Engineer: How does a small helical protein hold a surface that mixes oily side chains, charges and exposed backbone? The target is an ABM domain-containing protein from Pseudomonadota.

Target: MHNEITCVFSLEVQPGKFDEFKQLVAQIVPLAGAEPGTIMYEYSASHDGNTAHIVERYRDSRAIVEHVEQTFGPYAERFLSLVKVKGLVVYGNPDTGARQKLNAFAPIYLSQFDGFKRWD

Starting minibinder: GPTNAELAIRAYAEALAQRDSKIALEKVRKTVEIMRENLDEDDKEDVFYLDLLERSMAALEELVAEEEAAQ

Computed backbone of the complex, before any changes:
């Protein structure tokens, strides 16, 4: 629980690229779903397809590094050609290894100070 | 040559593949230098990618300093 990290990406989909983006995401999501340390990996979009968010939740910092290196990395250039990363907010306390990856997107880091998660 | 968007995307991909923070920082720094030299201030794409990569560079600089202080 104390080691879990939530990442929220805010994306702007490049003009006319939403169908291609959905097709790429359909390749990535099953791979993320096979990662034992990835608890949540969910894409949501506005009705016009111009804005999308990703909500990701990881068991710990190592899970972030593994996701980035093993799953996202091979798709990174294609992914980033289809969207602009408008922001990243990181909730939790990632270690230096995870921050090295996350810092590529200039995140805002916020530490939890109150609240709860009901999932096991 | 490559566009500033292509330069930034490749710099992100390379930084994501790197485990050594100093090497990642150097690659990003070199890309920022090129983008600054070629910046078209009226091109919203150029401005967007340079701004993001400069902020990424600053975050990596802080991380490298933290790692060096911990050694």
């Amino acid at each position: 629980m104390h080691n879990e990290i939530t990442c929220v990406f805010s994306l702007e989909v490049q003009p006319g690229k939403f169908d291609e983006f959905k097709q790429l995401v359909a390749q990535i999501v099953p791979l993320a779903g096979a990662e034992p340390g990835t608890i949540m990996y969910e894409y949501s979009a506005s009705h016009d397809g111009n804005t999308a968010h990703i909500v990701e939740r990881y068991r710990d910092s190592r899970a972030i590094v593994e996701h980035v290196e093993q799953t996202f990395g091979p798709y990174a250039e294609r992914f980033l050609s289809l969207v602009k990363v408008k922001g990243l907010v990181v909730y939790g306390n990632p270690d230096t290894g995870a921050r090295q990856k996350l810092n590529a997107f200039a995140p805002i880091y916020l530490s939890q100070f109150d609240g709860f998660k009901r999932w096991d | 040559g490559p566009t500033n968007a292509e330069l930034a995307i490749r710099a992100y991909a390379e930084a994501l593949a790197q485990r050594d923070s100093k090497i990642a920082l150097e690659k990003v720094r070199k890309t920022v230098e090129i983008m600054r030299e070629n910046l078209d201030e009226d091109d919203k794409e150029d401005v967007f990618y340079l701004d993001l990569l400069e902020r990424s560079m600053a975050a990596l600089e802080e991380l490298v300093a933290e790692e060096e202080a911990a050694q």

Analyst: It must cover nonpolar surface while compensating polar groups for the water they lose. All structures and binding effects here are computed, not measured. Of the residues we discuss, those numbered 68 and above are the target's, and the rest the binder's. Each step is made on, and compared with, the template, the best design so far.

Engineer: In helix 3, E66 forms a salt bridge with R99, and E67 grazes T96. What's the predicted effect of E66Y/E67Y on binding?

Analyst: Negative. Both tyrosines lie against T96 and Y67 hydrogen-bonds to it, apparently too little to replace the salt bridge and a lost bond from A15's backbone to Q100.

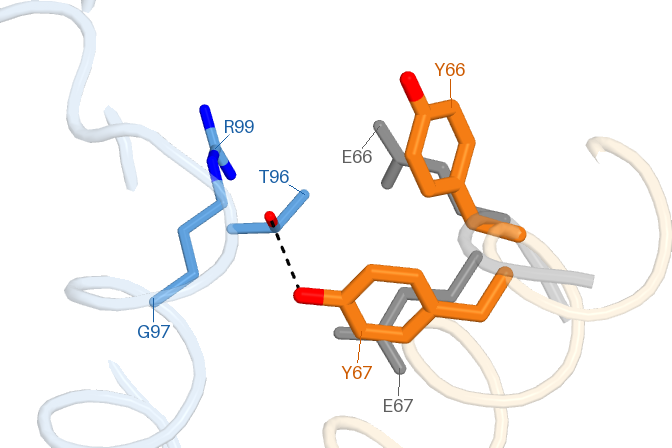
E66Y/E67Y near T96, G97 and R99, with old side chains gray, new ones orange and target residues blue. Each close-up shows one of several predicted models, with close polar atoms joined by dashes; the text goes by what most predictions agree on, which may be fewer bonds.

Engineer: S56, in helix 3, touches A104 and hydrogen-bonds to its backbone. True or false: S56V weakens binding.

Analyst: True, predicted binding is far weaker. Valine contacts A104 and A106 but has no hydroxyl, which probably leaves target backbone without a polar partner.

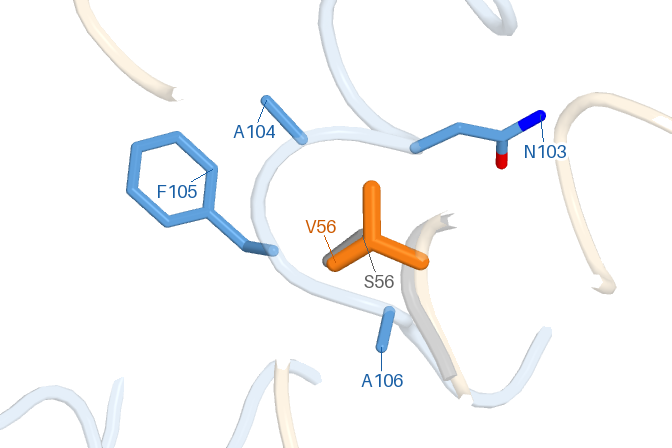
S56V beside target N103, A104, F105 and A106.

Engineer: E67 only brushes T96. Does E67P cost anything?

Analyst: Yes, modelled binding drops. Proline makes no lasting contact, and A15's bond to Q100 disappears, although S21 and L60 now reach Q100. Proline may distort the helix end.

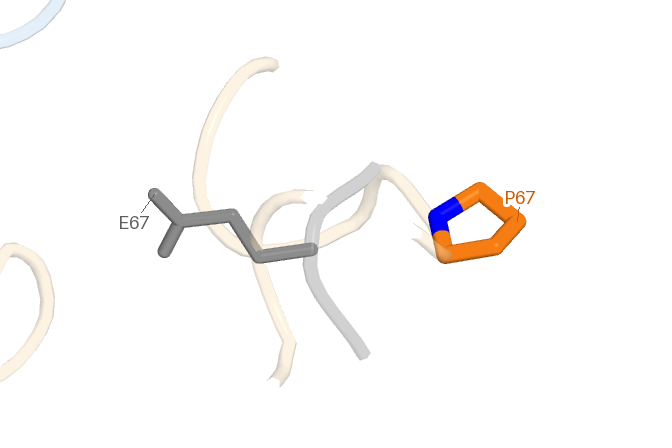
E67P, with the old binder overlaid on the new pose.

Engineer: L16, in helix 1, nestles among V68, F72, K101 and F105, while R55, in helix 3, rests on A106. What happens with L16F/R55F?

Analyst: Predicted binding decreases sharply. F55 keeps A106 and F16 adds A76 and A104, but A59's bond and L60's contact with N103 are lost. The added bulk may shift the binder, though neither mutation is isolated.

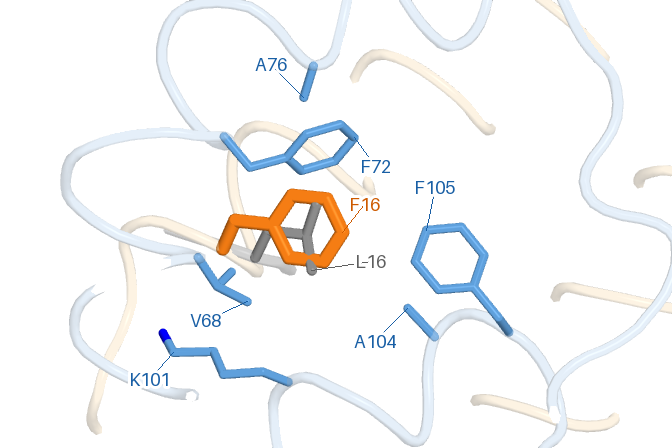
L16F among target V68, F72, A76, K101, A104 and F105.

Engineer: L63, in helix 3, lies across T96, R99 and Q100. Does L63D enhance binding?

Analyst: No, it greatly reduces computed binding. Aspartate bonds to N103 but gives up all that packing. These polar target residues have carbon-rich portions that likely prefer leucine's cover.

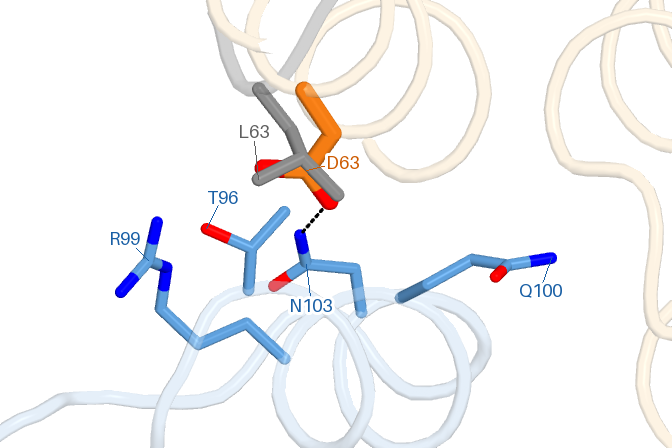
L63D near target T96, R99, Q100 and N103.

Engineer: One turn earlier, L60 leans on N103. What's the effect of L60Y?

Analyst: Positive, by prediction, so Y60 enters the template. It contacts Q100, N103 and A104 and hydrogen-bonds to the backbone of Q100 and A104, while S56 gains a bond to N103's backbone. A ring with a polar tip seems to suit this partly polar patch.

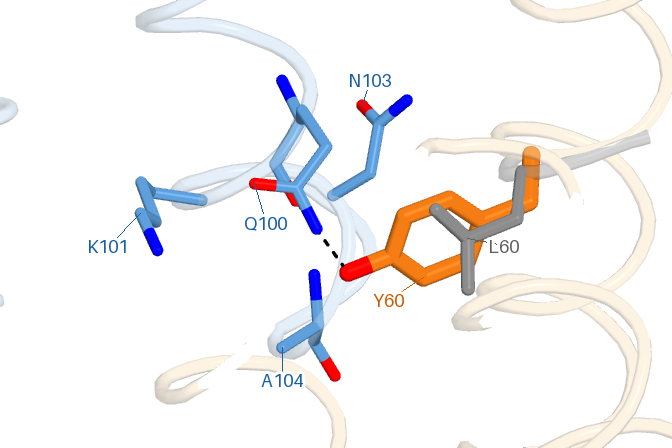
L60Y against target Q100, K101, N103 and A104.

Engineer: R55E/Y60N replaces that tyrosine and the arginine on A106. True or false: binding weakens.

Analyst: False; predicted binding barely shifts. Both new residues merely skim the target, and S56 loses its bond to A104 while keeping N103. The contacts don't explain this tolerance. The template keeps Y60.

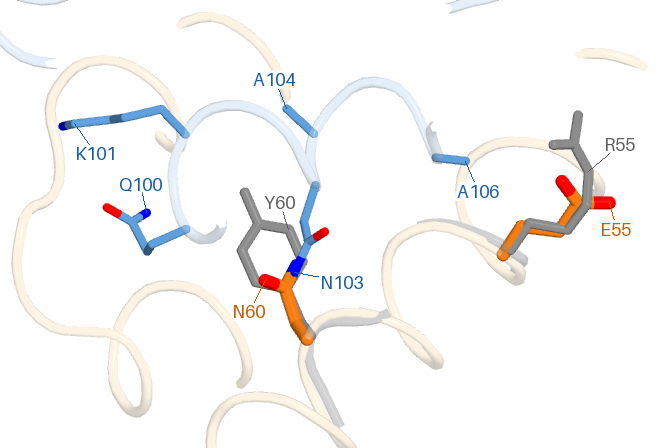
R55E/Y60N near target Q100, N103, A104 and A106.

Engineer: Loop residue Q18 bonds through its backbone to Q100 and K101, and F48, in helix 3, covers K84 and K86. Does Q18N/F48Q cost anything?

Analyst: No cost; modelled binding holds. N18 keeps the backbone bonds. Q48 hydrogen-bonds to K84, perhaps offsetting the lost ring and the lost salt bridge between E45 and K84.

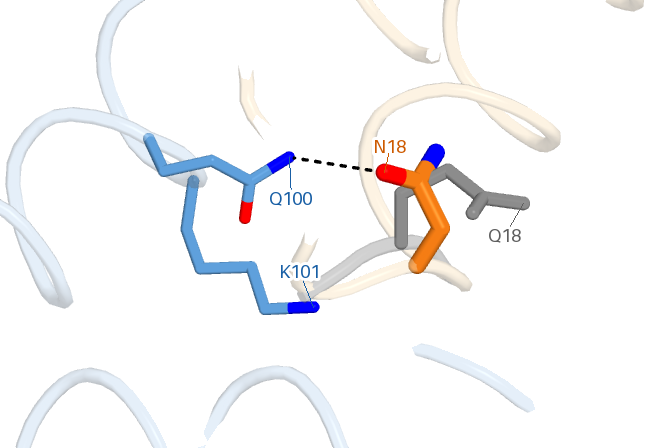
Q18N beside target Q100 and K101.

Engineer: S56 bonds to N103 and A104, and L63 covers T96, R99 and Q100. Suppose we introduce S56P/L63Q?

Analyst: Expected binding falls steeply. P56 touches A104 without serine's bonds and may strain the helix. Q63 bonds to N103 but retains only the Q100 packing. Either mutation could be responsible.

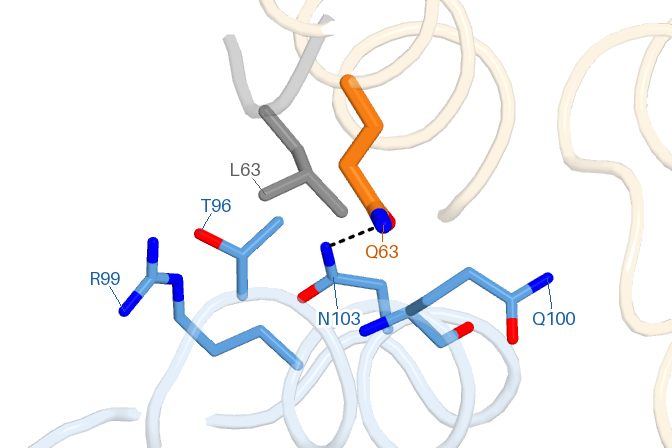
L63Q near target T96, R99, Q100 and N103.

Engineer: Back to Q18 and its bonds to Q100 and K101. Does Q18S enhance binding?

Analyst: No, predicted binding is essentially unaltered. Serine keeps those bonds, as befits a main-chain contact.

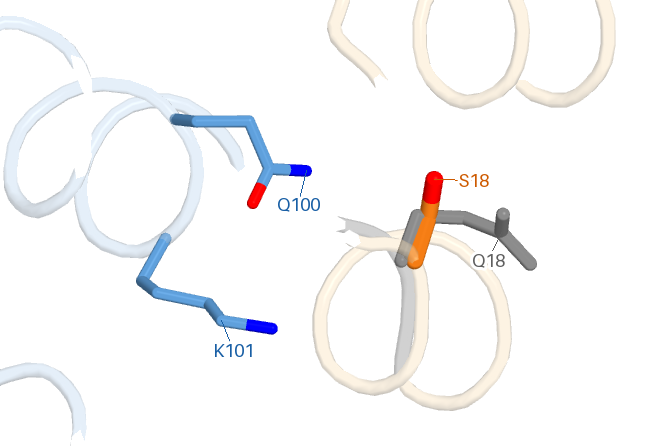
Q18S beside target Q100 and K101.

Engineer: R55 rests on A106. What's the predicted effect of R55L?

Analyst: Neutral. Leucine hardly reaches A106, suggesting that contact contributes little.

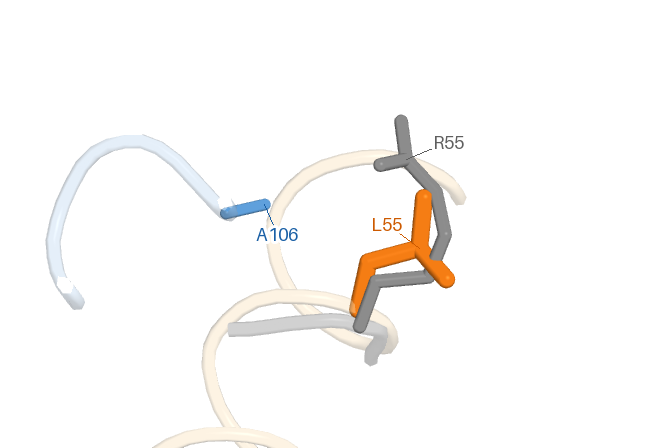
R55L near target A106.

Engineer: R55K keeps the positive charge beside A106. True or false: it weakens binding.

Analyst: False; computed binding hardly moves. Lysine also just grazes A106, so charge seems unimportant here.

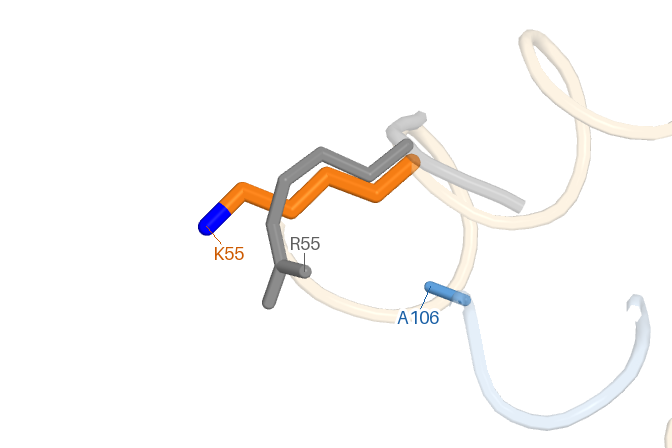
R55K near target A106.

Engineer: L16 sits against V68, F72 and F105, and L63 against T96, R99 and Q100. Does L16Q/L63A cost us anything?

Analyst: Yes, much of the predicted binding is lost. No reliable pose emerges, so the new contacts are unknown. Making one leucine polar and shortening the other plausibly loosens both helices' hold.

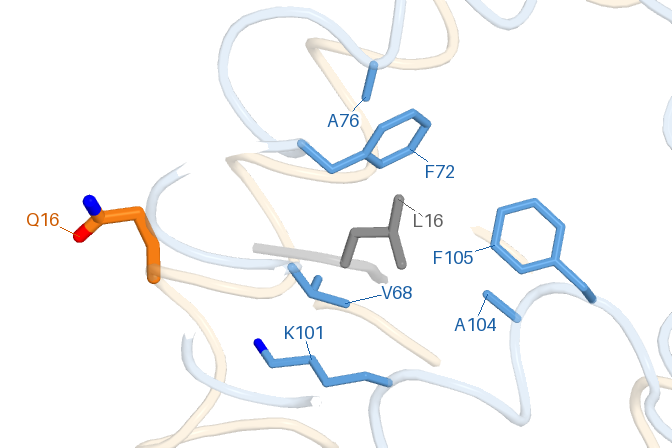
L16Q overlaid on the earlier pose, near target V68, F72 and F105.

Engineer: What happens if Q18L puts a nonpolar residue at the position bonded to Q100 and K101?

Analyst: Modelled binding stays put. Leucine makes the same backbone bonds, so glutamine's amide looks dispensable.

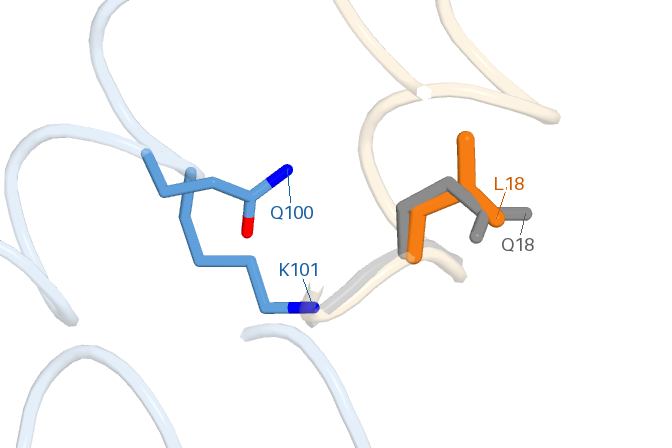
Q18L beside target Q100 and K101.

Engineer: Q18V/M35L changes that same position and a helix 2 methionine with no stable target contact. Does it enhance binding?

Analyst: Yes, predicted binding improves, and both mutations join the template. V18 keeps the backbone bonds, and L35 stays off the target. L16 adds K101 and A104, and S56 settles against A104, while F48 leaves K86. The loop or core may sit more favorably, but neither mutation can be credited alone.

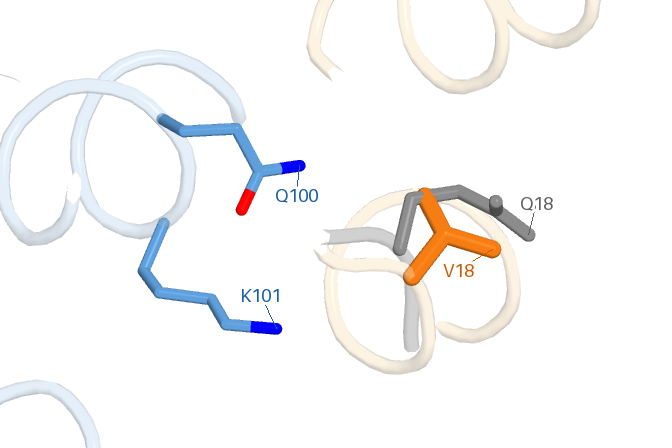
Q18V beside target Q100 and K101.

Engineer: R55 now only skims A106. What's the effect of R55A?

Analyst: Neutral, as computed. Alanine skims it too, so the long side chain appears unnecessary.

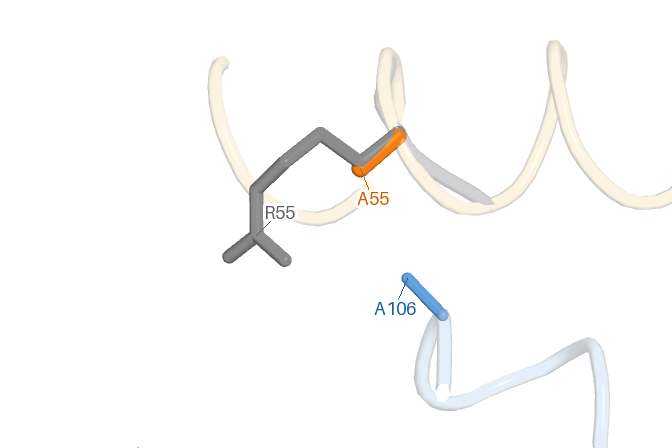
R55A near target A106.

Engineer: Loop residue R19 touches E69 and forms a salt bridge with it. True or false: R19E weakens binding.

Analyst: False; predicted binding is about the same, although like charges now sit close together. The contacts don't account for that, though water may screen the pair.

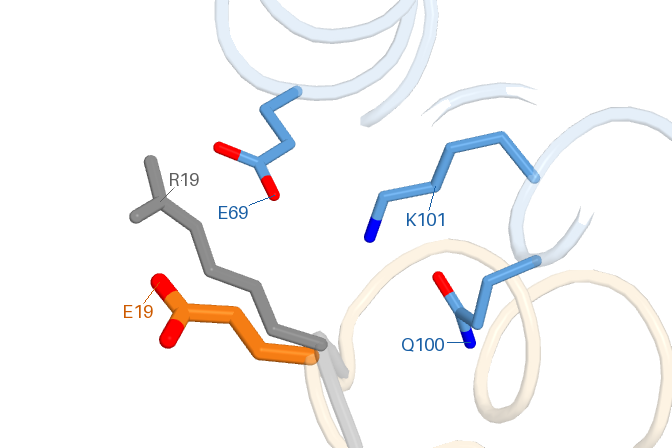
R19E near target E69, Q100 and K101.

Engineer: In helix 1, A13 touches E77, and L16 contacts V68, F72, K101, A104 and F105. Is there a cost to A13N/L16D?

Analyst: Yes, a large predicted loss, with no trustworthy pose to inspect. Burying aspartate's charge in an oily pocket is a likely cause, but N13 may contribute.

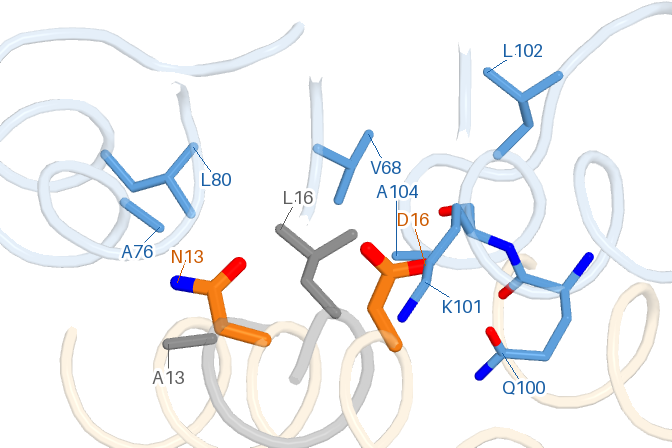
A13N/L16D overlaid on the earlier pose, near target V68, A76, L80, K101 and A104.

Engineer: S56 bonds to the backbone of N103 and A104, and Y60 to that of Q100 and A104. What happens with S56A/Y60L?

Analyst: Expected binding decreases. A56 scarcely meets A104, and L60 touches only Q100. Removing both hydroxyls removes their bonds to target backbone, which probably explains the drop.

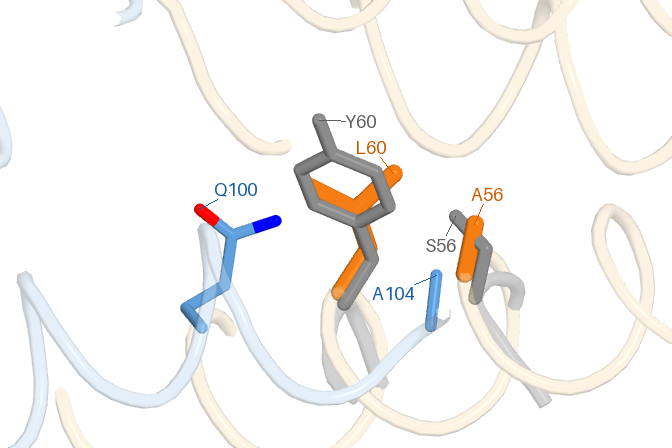
S56A/Y60L near target Q100 and A104, with the old binder overlaid on the new pose.

Engineer: Which design ranks highest overall?

Analyst: The one carrying Q18V/M35L/L60Y, predicted to bind far better than the start, with a confidently modelled interface: GPTNAELAIRAYAEALAVRDSKIALEKVRKTVEILRENLDEDDKEDVFYLDLLERSMAAYEELVAEEEAAQ

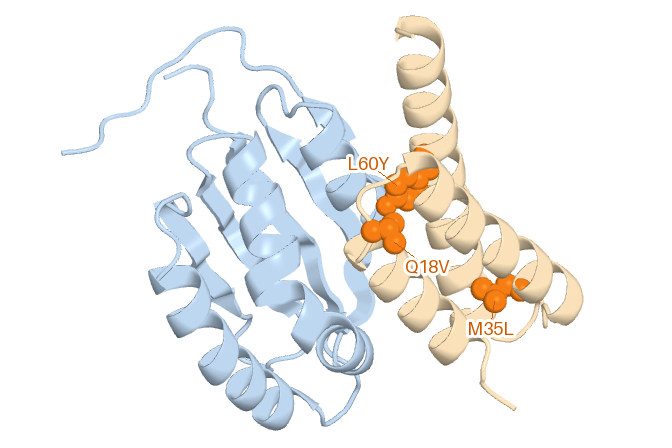
The final complex, with the target pale blue, the binder pale orange and side chains that differ from the start as orange spheres.

Engineer: So what does this target want from a binder?

Analyst: The predictions favor two leucine anchors, L16 in the pocket of V68, F72 and F105, and L63 across T96, R99 and Q100, though position 16 changes only in paired mutations. They also favor hydrogen bonds to target backbone around A104, from a small serine at 56 and tyrosine at 60, where asparagine is tolerated alongside R55E.

Position 18 works through its backbone and accepts varied side chains, with V18 and L35 favored together. Position 55 is permissive, and 19 and 48 tolerate the replacements seen. I9 and Y12 contact L80 and nearby residues, but their importance is untested.

The predictions disfavor polar or bulkier residues at 16, aspartate at 63, losing the hydroxyl at 56, proline in helix 3, and trading E66 and E67 for tyrosines.